Reading a nanobody interface, one mutant at a time

The surface this nanobody covers is a patch of helices and neighboring loops, with aromatic, aliphatic and charged side chains. It belongs to an alginate lyase domain-containing protein from Rhodobacterales, possibly shown as a single domain.

Target: MLNLSHNANLALAIGSANWILARFAAWDDDRKAWDFVNAVWAEMSEDYACTHYYPPDDEWRGPIRGSIVTAMTILFDALDERGNNPTMADRSTWMDNFAHHVITPIGPYEIWFEQIVRRFERTHSWEAEGWPKPDLFDDRFPQGRVLSPEALDPEIDYRPEAAPDALRRYVDRLRRDGNLFVLDADEVADSQGRRR

Starting nanobody: QVQLQESGGGLVQPGGSLRLSCAASGSIFMIFAMGWYRQAPGKQREQVATILYDGETYYADSVKGRFTISRDNAKNTVYLQMNSLKPEDTAVYYCNAYAFSRSWELEDSWGQGTQVTVSS

Co-folded model of the target and the binder:
């Protein structure tokens, strides 16, 4: 969504991926997809990052696991999106479009999506973040304030000022619980050294 | 955190009926699927019936036509009506749910199980 910050678009893409994975949860008991999607929140953290997950091709085929890997691929590609550019708005839009193709009935998802977009327009829009209006000659895209997973629950009294602490607690817990896709500072430094 | 509580198991004669219930409680945002699995001694746990949040249902071939799954969304409760029971239906029946908790995590939650015994 072009009027939302980078971080708000990432959060929205994670939420839509959660719905897609939940749509198929009764037929697929491999928790690696869930662990990866949860770990993507670490991309907003200063102390952590999410590692890429490459599912083996021979294990991720067919209408169920193929749909799950499509959602994971959209988020996987989002991990390579850096800095202020509009590409993250495309990722959230592509994830939403894919959700419309695979979720049935679509009504509960559409209600949730609309509620969250309205929330983020009030709290994480360009205006809410104090960012200059778009310029035809300036393609900068605001990173925005960090979000935490409770931002995706439309029934809470959402307080964006609490999100940094909530995000840190959430990612710390994922790390303590053995999530294989959350990298700490030492592991991030090692992975960056391999990019030479 | 989602907790599941089963009830309704017991001893019944062949041809008899039982109705199992499973209530979900805790910090629940949404339940996407609920269902029943069973495990007989020395066997793997097998799916019996599942109901999705859209109302679509799935049954194991061995129970089709005899068992009916239904739900009450207001109570976060699923029911399994078991008719024409056979000795081979004897097992521990486990309730299962896939849900988002209010911490926005998918939980694959299981009940403690309820014994169903079909014996003359």
């Amino acid at each position: 969504m072009l009027n939302l910050s980078h971080n708000a678009n990432l959060a929205l893409a994670i939420g839509s991926a959660n719905w897609i994975l939940a749509r198929f949860a009764a037929w697929d008991d491999d928790r690696k997809a869930w662990d990866f999607v949860n770990a993507v929140w670490a991309e907003m953290s200063e102390d952590y990052a999410c590692t890429h997950y490459y599912p083996p091709d021979d294990e991720w085929r067919g209408p169920i696991r193929g749909s799950i890997v499509t959602a994971m691929t959209i988020l996987f590609d989002a991990l390579d999106e850096r800095g202020n550019n509009p590409t993250m708005a495309d990722r959230s839009t592509w994830m939403d479009n894919f959700a419309h193709h695979v979720i049935t009935p679509i009504g509960p998802y559409e209600i949730w999506f609309e509620q969250i977009v309205r929330r983020f327009e009030r709290t994480h829009s360009w205006e809410a973040e104090g960012w200059p209006k778009p310029d035809l000659f300036d393609d900068r895209f605001p990173q925005g304030r960090v979000l935490s997973p409770e931002a995706l629950d439309p029934e809470i009294d959402y307080r964006p000022e609490a999100a940094p602490d909530a995000l840190r607690r959430y990612v710390d817990r994922l790390r303590r619980d053995g999530n294989l896709f959350v990298l700490d500072a030492d592991e991030v430094a090692d992975s960056q050294g391999r990019r030479r | 955190q989602v907790q599941l509580q089963e009830s309704g198991g017991g001893l019944v004669q062949p041809g008899g009926s039982l109705r199992l219930s499973c209530a979900a409680s805790g910090s629940i945002f949404m339940i996407f699927a609920m269902g029943w699995y069973r495990q007989a001694p020395g066997k793997q746990r097998e799916q019996v019936a599942t109901i999705l949040y859209d109302g679509e249902t799935y049954y194991a071939d061995s129970v089709k036509g005899r068992f009916t799954i239904s739900r009450d969304n207001a109570k976060n409760t699923v029911y399994l009506q078991m008719n024409s029971l056979k000795p081979e239906d004897t097992a521990v029946y486990y309730c299962n749910a896939y849900a988002f908790s209010r911490s926005w995590e998918l939980e694959d939650s299981w009940g403690q199980g309820t014994q169903v015994t079909v014996s003359s």

All structures and verdicts on binding here are predictions, untested by experiment. Numbering runs sequentially along each chain, without an antibody scheme. Each mutant is compared with the parent sequence, the best design so far.

1. Q: What happens when the binder's CDR3 takes Y98W and W104H? A: The mutant comes out far behind in the prediction, with no reliable pose. In the parent, Tyr98 rests against the target's Ala25 and Ala26, and Trp104 against its Asn18, Trp112, Pro149 and Leu152. One ring grows while the other becomes smaller and more polar, and either could be responsible.

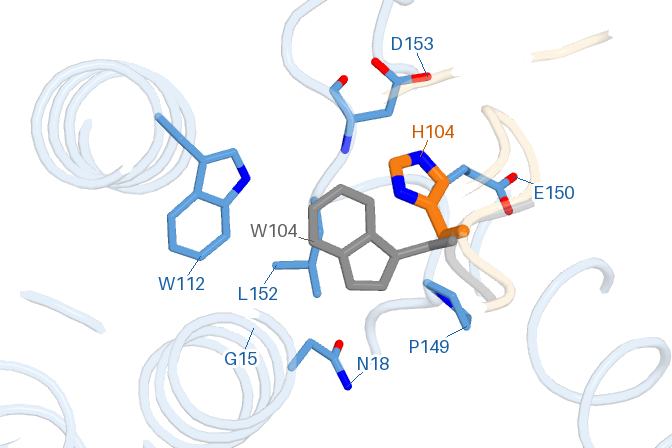
W104H is laid onto the parent pose near the target's Asn18, Trp112 and Leu152, with the old side chain gray, the new one orange and target residues blue. Throughout, dashed lines are the polar contacts of just the one model drawn; a bond that most other predictions lack is treated as absent in the text.

2. Q: How do Y53D and W104A fare? A: They bring a large predicted loss and no dependable placement. The binder's Tyr53, in CDR2, covers the target's Pro105 and Pro108 and hydrogen-bonds to the Pro105 backbone. Aspartate may suit those nonpolar rings poorly, although position 104 changes too.

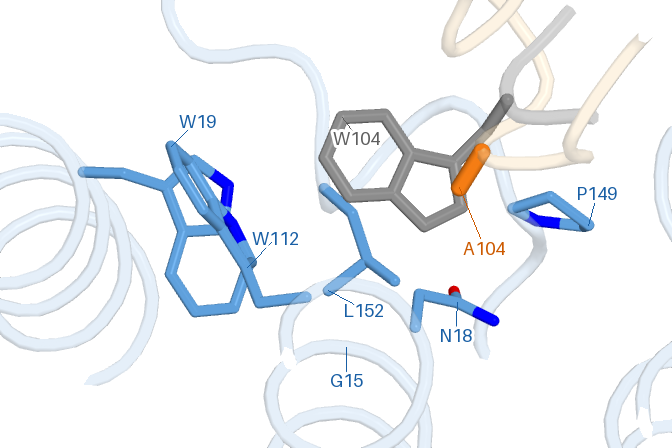
W104A is laid onto the parent pose beside the target's Gly15, Trp112 and Leu152.

3. Q: What about M30F in CDR1 with F100I in CDR3? A: The predicted gain is large, and this becomes the parent sequence. The binder's Phe30 keeps methionine's contact with the target's Trp19 and reaches Pro108, while Ile100 adds Trp19 to the target's Asn18 and Ala22. The binder's Phe29 also meets Trp19, though Tyr53 loses its hydrogen bond. Fuller nonpolar cover of that tryptophan plausibly explains the pair's result.

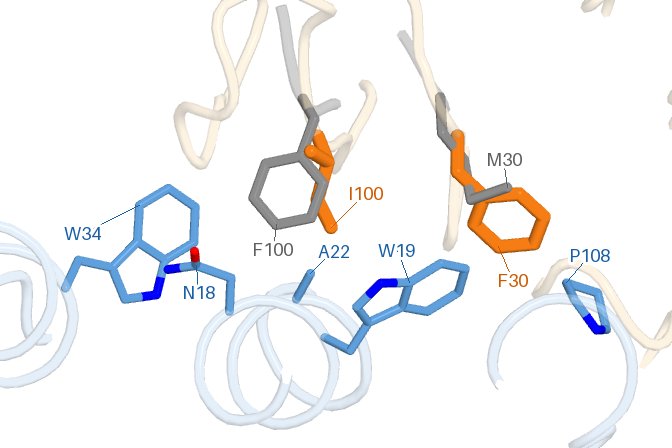
F100I and M30F appear with the target's Asn18, Trp19, Ala22 and Pro108.

4. Q: Where do I100D and W104E lead? A: This mutant falls far behind in the prediction, its position unresolved. The binder's Ile100 lies against the target's Trp19 and Ala22, and Trp104 against its Trp112 and Leu152. Burying carboxylates among such neighbors would probably cost more water contacts than the interface can replace.

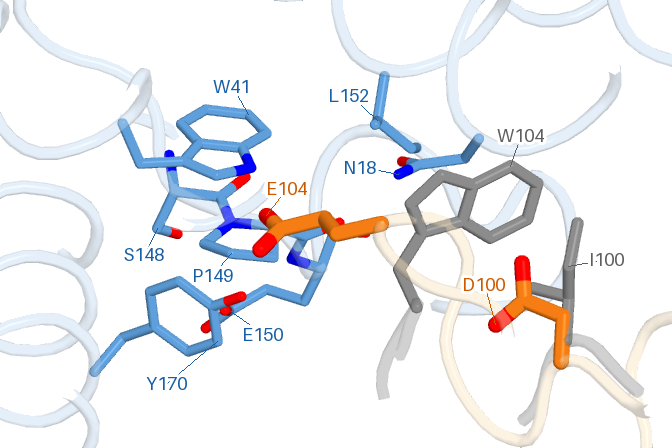
W104E and I100D are laid onto the parent pose near the target's Asn18, Pro149 and Leu152.

5. Q: What does W104A do alongside D108E? A: The pair comes out ahead in the prediction and is carried forward. The binder's Ala104 gives up the target's Pro149 and Asp153, keeps Trp112 and Leu152, gains Gly15, and hydrogen-bonds to Asn18 through its backbone. The binder's longer Glu108 adds a salt bridge to the target's Arg31 while still touching Trp34. Credit cannot be divided, but the large ring is dispensable here, which casts suspicion on Y53D in mutant 2.

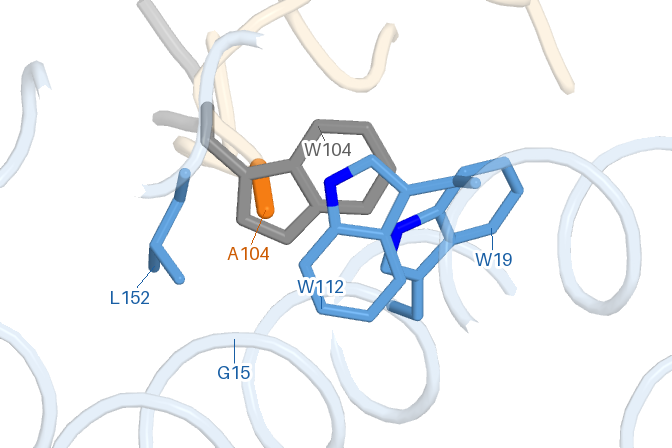
W104A is shown with the old binder laid onto the new pose, among the target's Gly15, Trp19, Trp112 and Leu152.

6. Q: How does the binder respond to Y53R and L106Y? A: A large predicted loss follows, without a trustworthy pose. The parent's Leu106, in CDR3, nestles among the target's Leu21, Ala22, Ala25 and Trp34, where tyrosine may be too bulky. Arginine also brings charge to the binder's contact with the target's Pro105.

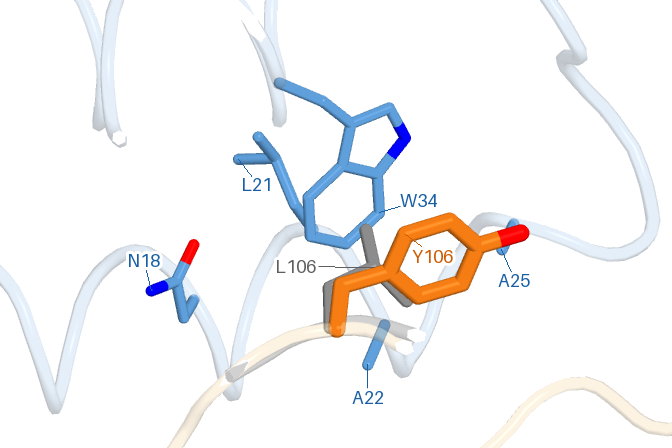
L106Y appears with the target's Leu21, Ala22, Ala25 and Trp34.

7. Q: What comes of F32Y, R102L and A104D? A: The prediction puts them far behind and settles on no pose. The binder's Phe32, in CDR1, sits against the target's Trp19, Ala22, Arg23 and Ile103, and now carries a hydroxyl. Leu102 cannot replace arginine's salt bridge to the target's Asp153, and Asp104 brings charge to alanine's largely nonpolar site. Any of these could matter.

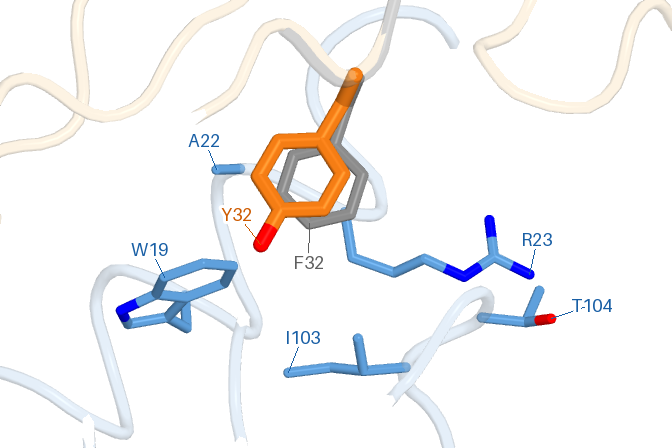
F32Y is laid onto the parent pose beside the target's Trp19, Ala22, Arg23 and Ile103.

8. Q: What is the effect of F32L and I100L? A: It is a large predicted loss, with no credible placement. Both binder positions face the target's Trp19 and Ala22 in the parent. Since both stay hydrophobic, shape is the likelier issue: leucine is not flat like phenylalanine, and it branches farther out than isoleucine.

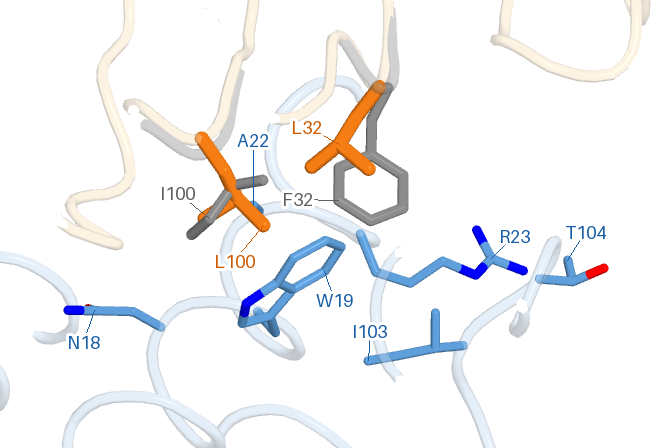
F32L and I100L are laid onto the parent pose near the target's Asn18, Trp19, Ala22 and Arg23.

9. Q: How do the CDR3 changes A99F and S103H compare? A: They come out behind in the prediction. The binder's Ala99 grazes the target's Ala22, whereas Phe99 finds no lasting partner. His103 adds the target's Pro149 and Glu150 to serine's contact with Asp153, but the binder's Ala104 leaves the target's Gly15. The added bulk may disturb how the loop sits.

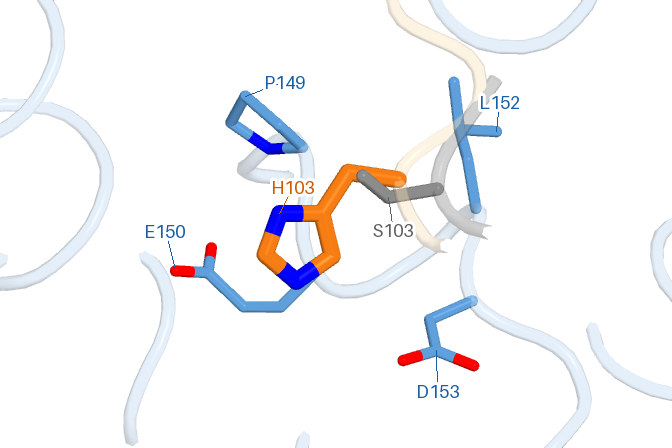
S103H appears with the target's Pro149, Glu150 and Asp153.

10. Q: And F30D with Y53L? A: Here the result is a predicted loss. The binder's Asp30 retains the target's Pro108 but loses Trp19 and Pro105, while Leu53 touches Pro105 as tyrosine does. Removing aromatic cover from the target's Trp19 seems the likelier cost.

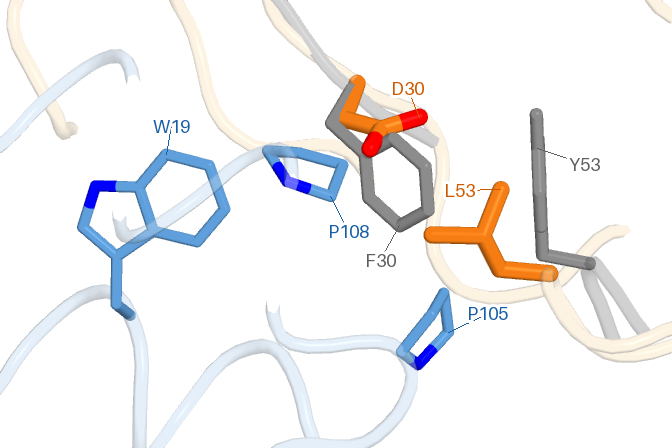
F30D and Y53L are shown with the target's Trp19, Pro105 and Pro108.

11. Q: What follows from F32E, A33F and E105I? A: The trio lands far behind in the prediction. The binder's Glu32 keeps the target's Ala22 and Arg23 but loses Trp19 and Ile103. Phe33 and Ile105 firm up faint contacts, the first with the target's Ala25 and Ala26, the second with its Pro149 and Tyr170. However, the binder's Tyr98 loses Ala26, so crowding, or charge beside a nonpolar patch, may outweigh these additions.

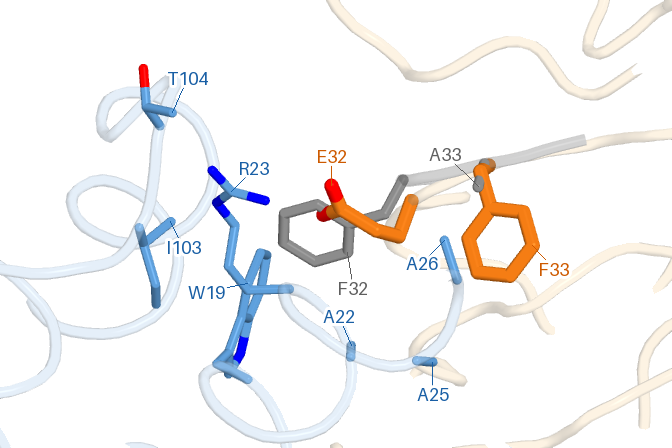
F32E and A33F appear with the target's Trp19, Arg23, Ala25 and Ala26.

12. Q: How does I100L fare with E108H? A: The predicted loss is large. The binder's Leu100 touches the same target residues as isoleucine, so its contacts explain little. His108 stays against the target's Trp34 but forfeits the Arg31 salt bridge, and the binder's Ala104 slips off the target's Gly15. The lost charge pair is a plausible contributor.

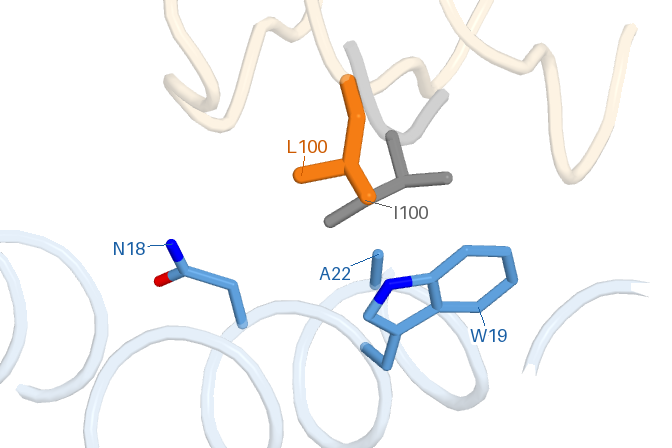
I100L is shown with the target's Asn18, Trp19 and Ala22.

13. Q: What do F29Y, A33M and I100T bring? A: They finish far behind in the prediction, lacking a reliable pose. The parent's Phe29 lies against the target's Trp19 and Trp112, and Ile100 also meets Trp19. Both positions acquire hydroxyls, perhaps unwelcome there, while the binder's Met33 adds bulk near the target's Ala26.

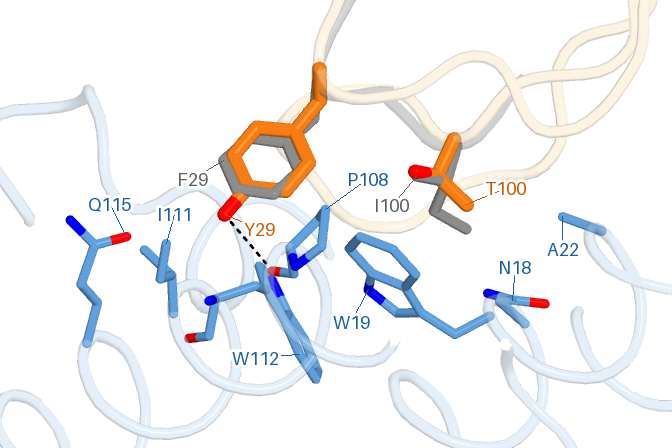
F29Y and I100T are laid onto the parent pose near the target's Trp19, Ala22 and Trp112.

14. Q: Where do S103R, L106D and E108G leave the binder? A: They produce a large predicted loss, and the pose moves. The binder's Asp106 and Gly108 make no lasting target contact, surrendering the nonpolar site by the target's Trp34 and the bridge to its Arg31. Arg103 trades the target's Asp153 for Pro149, and the binder's Arg102 loses its salt bridge. CDR3 seems to lose several anchors at once.

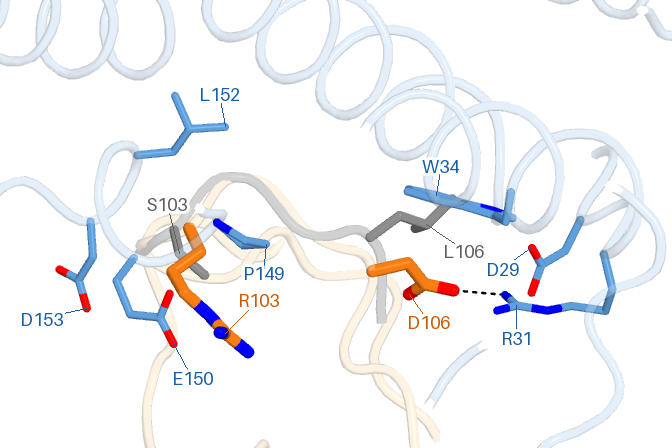
S103R and L106D appear with the target's Arg31, Trp34, Pro149 and Asp153.

15. Q: What about F30N, L106F and E108D? A: In the prediction, this mutant trails far behind. The binder's Asn30 loses the target's Pro105, and Phe106 loses its Leu21. Asp108 keeps the bridge to the target's Arg31, but both it and the binder's Tyr98 lose Trp34. Preserving the charge pair apparently cannot offset poorer packing.

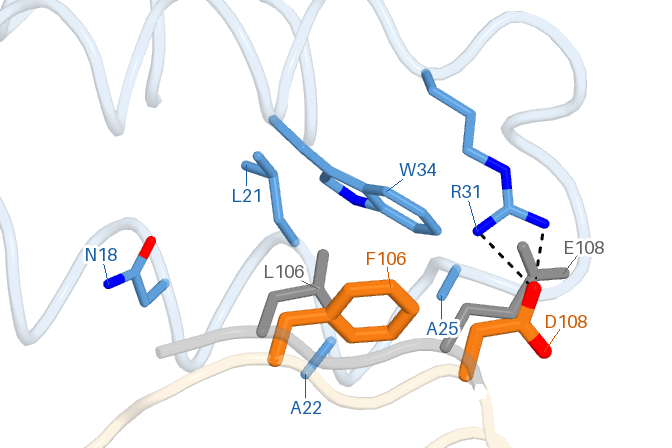
L106F and E108D are shown with the target's Leu21, Arg31 and Trp34.

16. Q: What happens with F32A, S103A and E107L? A: They yield a predicted gain and become the parent sequence. The binder's Ala32 retains only the target's Ala22, Ala103 still touches its Asp153, and Leu107 brushes its Trp34, where glutamate had no steady partner. In CDR2, the binder's Leu52 now meets the target's Arg23, Asp54 forms a salt bridge with it, and Thr50 reaches the target's Trp27. Alanine may free Arg23 in a way the larger replacements at 32 do not, though no change is isolated.

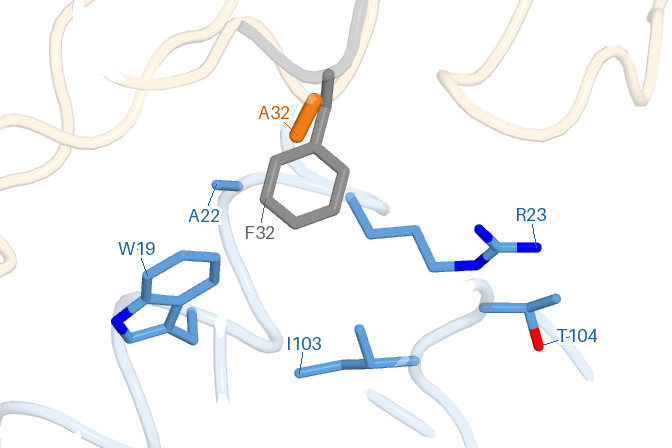
F32A appears with the target's Trp19, Ala22, Arg23 and Ile103.

Mutant 16 is the best design overall, far ahead of the start in the prediction and with a confidently modelled interface. It carries M30F, F32A, F100I, S103A, W104A, E107L and D108E.

Final nanobody: QVQLQESGGGLVQPGGSLRLSCAASGSIFFIAAMGWYRQAPGKQREQVATILYDGETYYADSVKGRFTISRDNAKNTVYLQMNSLKPEDTAVYYCNAYAISRAAELLESWGQGTQVTVSS

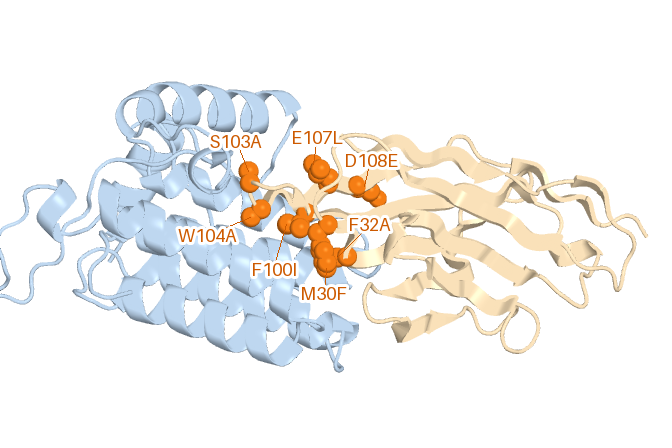
The whole final complex shows the target in pale blue and the binder in pale orange, with side chains that differ from the start as orange spheres.

What does this target want? The predictions favor nonpolar cover of its Trp19 by the binder's Phe29, Phe30 and Ile100, with Leu106 fitted among the target's Leu21, Ala22, Ala25 and Trp34. The binder's tyrosines at 53, 58 and 98 cover the target's Pro105, Trp27 and Ala25, respectively, and alanine suffices at binder positions 32, 103 and 104. Charges do best when paired: the binder's Glu108 with the target's Arg31, its Asp54 and Glu56 with the target's Arg23, and its Arg102 with the target's Glu155.

Because changes always come in groups, the cautions are inferences. The predictions disfavor polar or charged replacements at binder positions 30, 100, 104 and 106, aromatic rings at 106, leucine at 100, extra bulk at 33 and 99, and giving up glutamate at 108.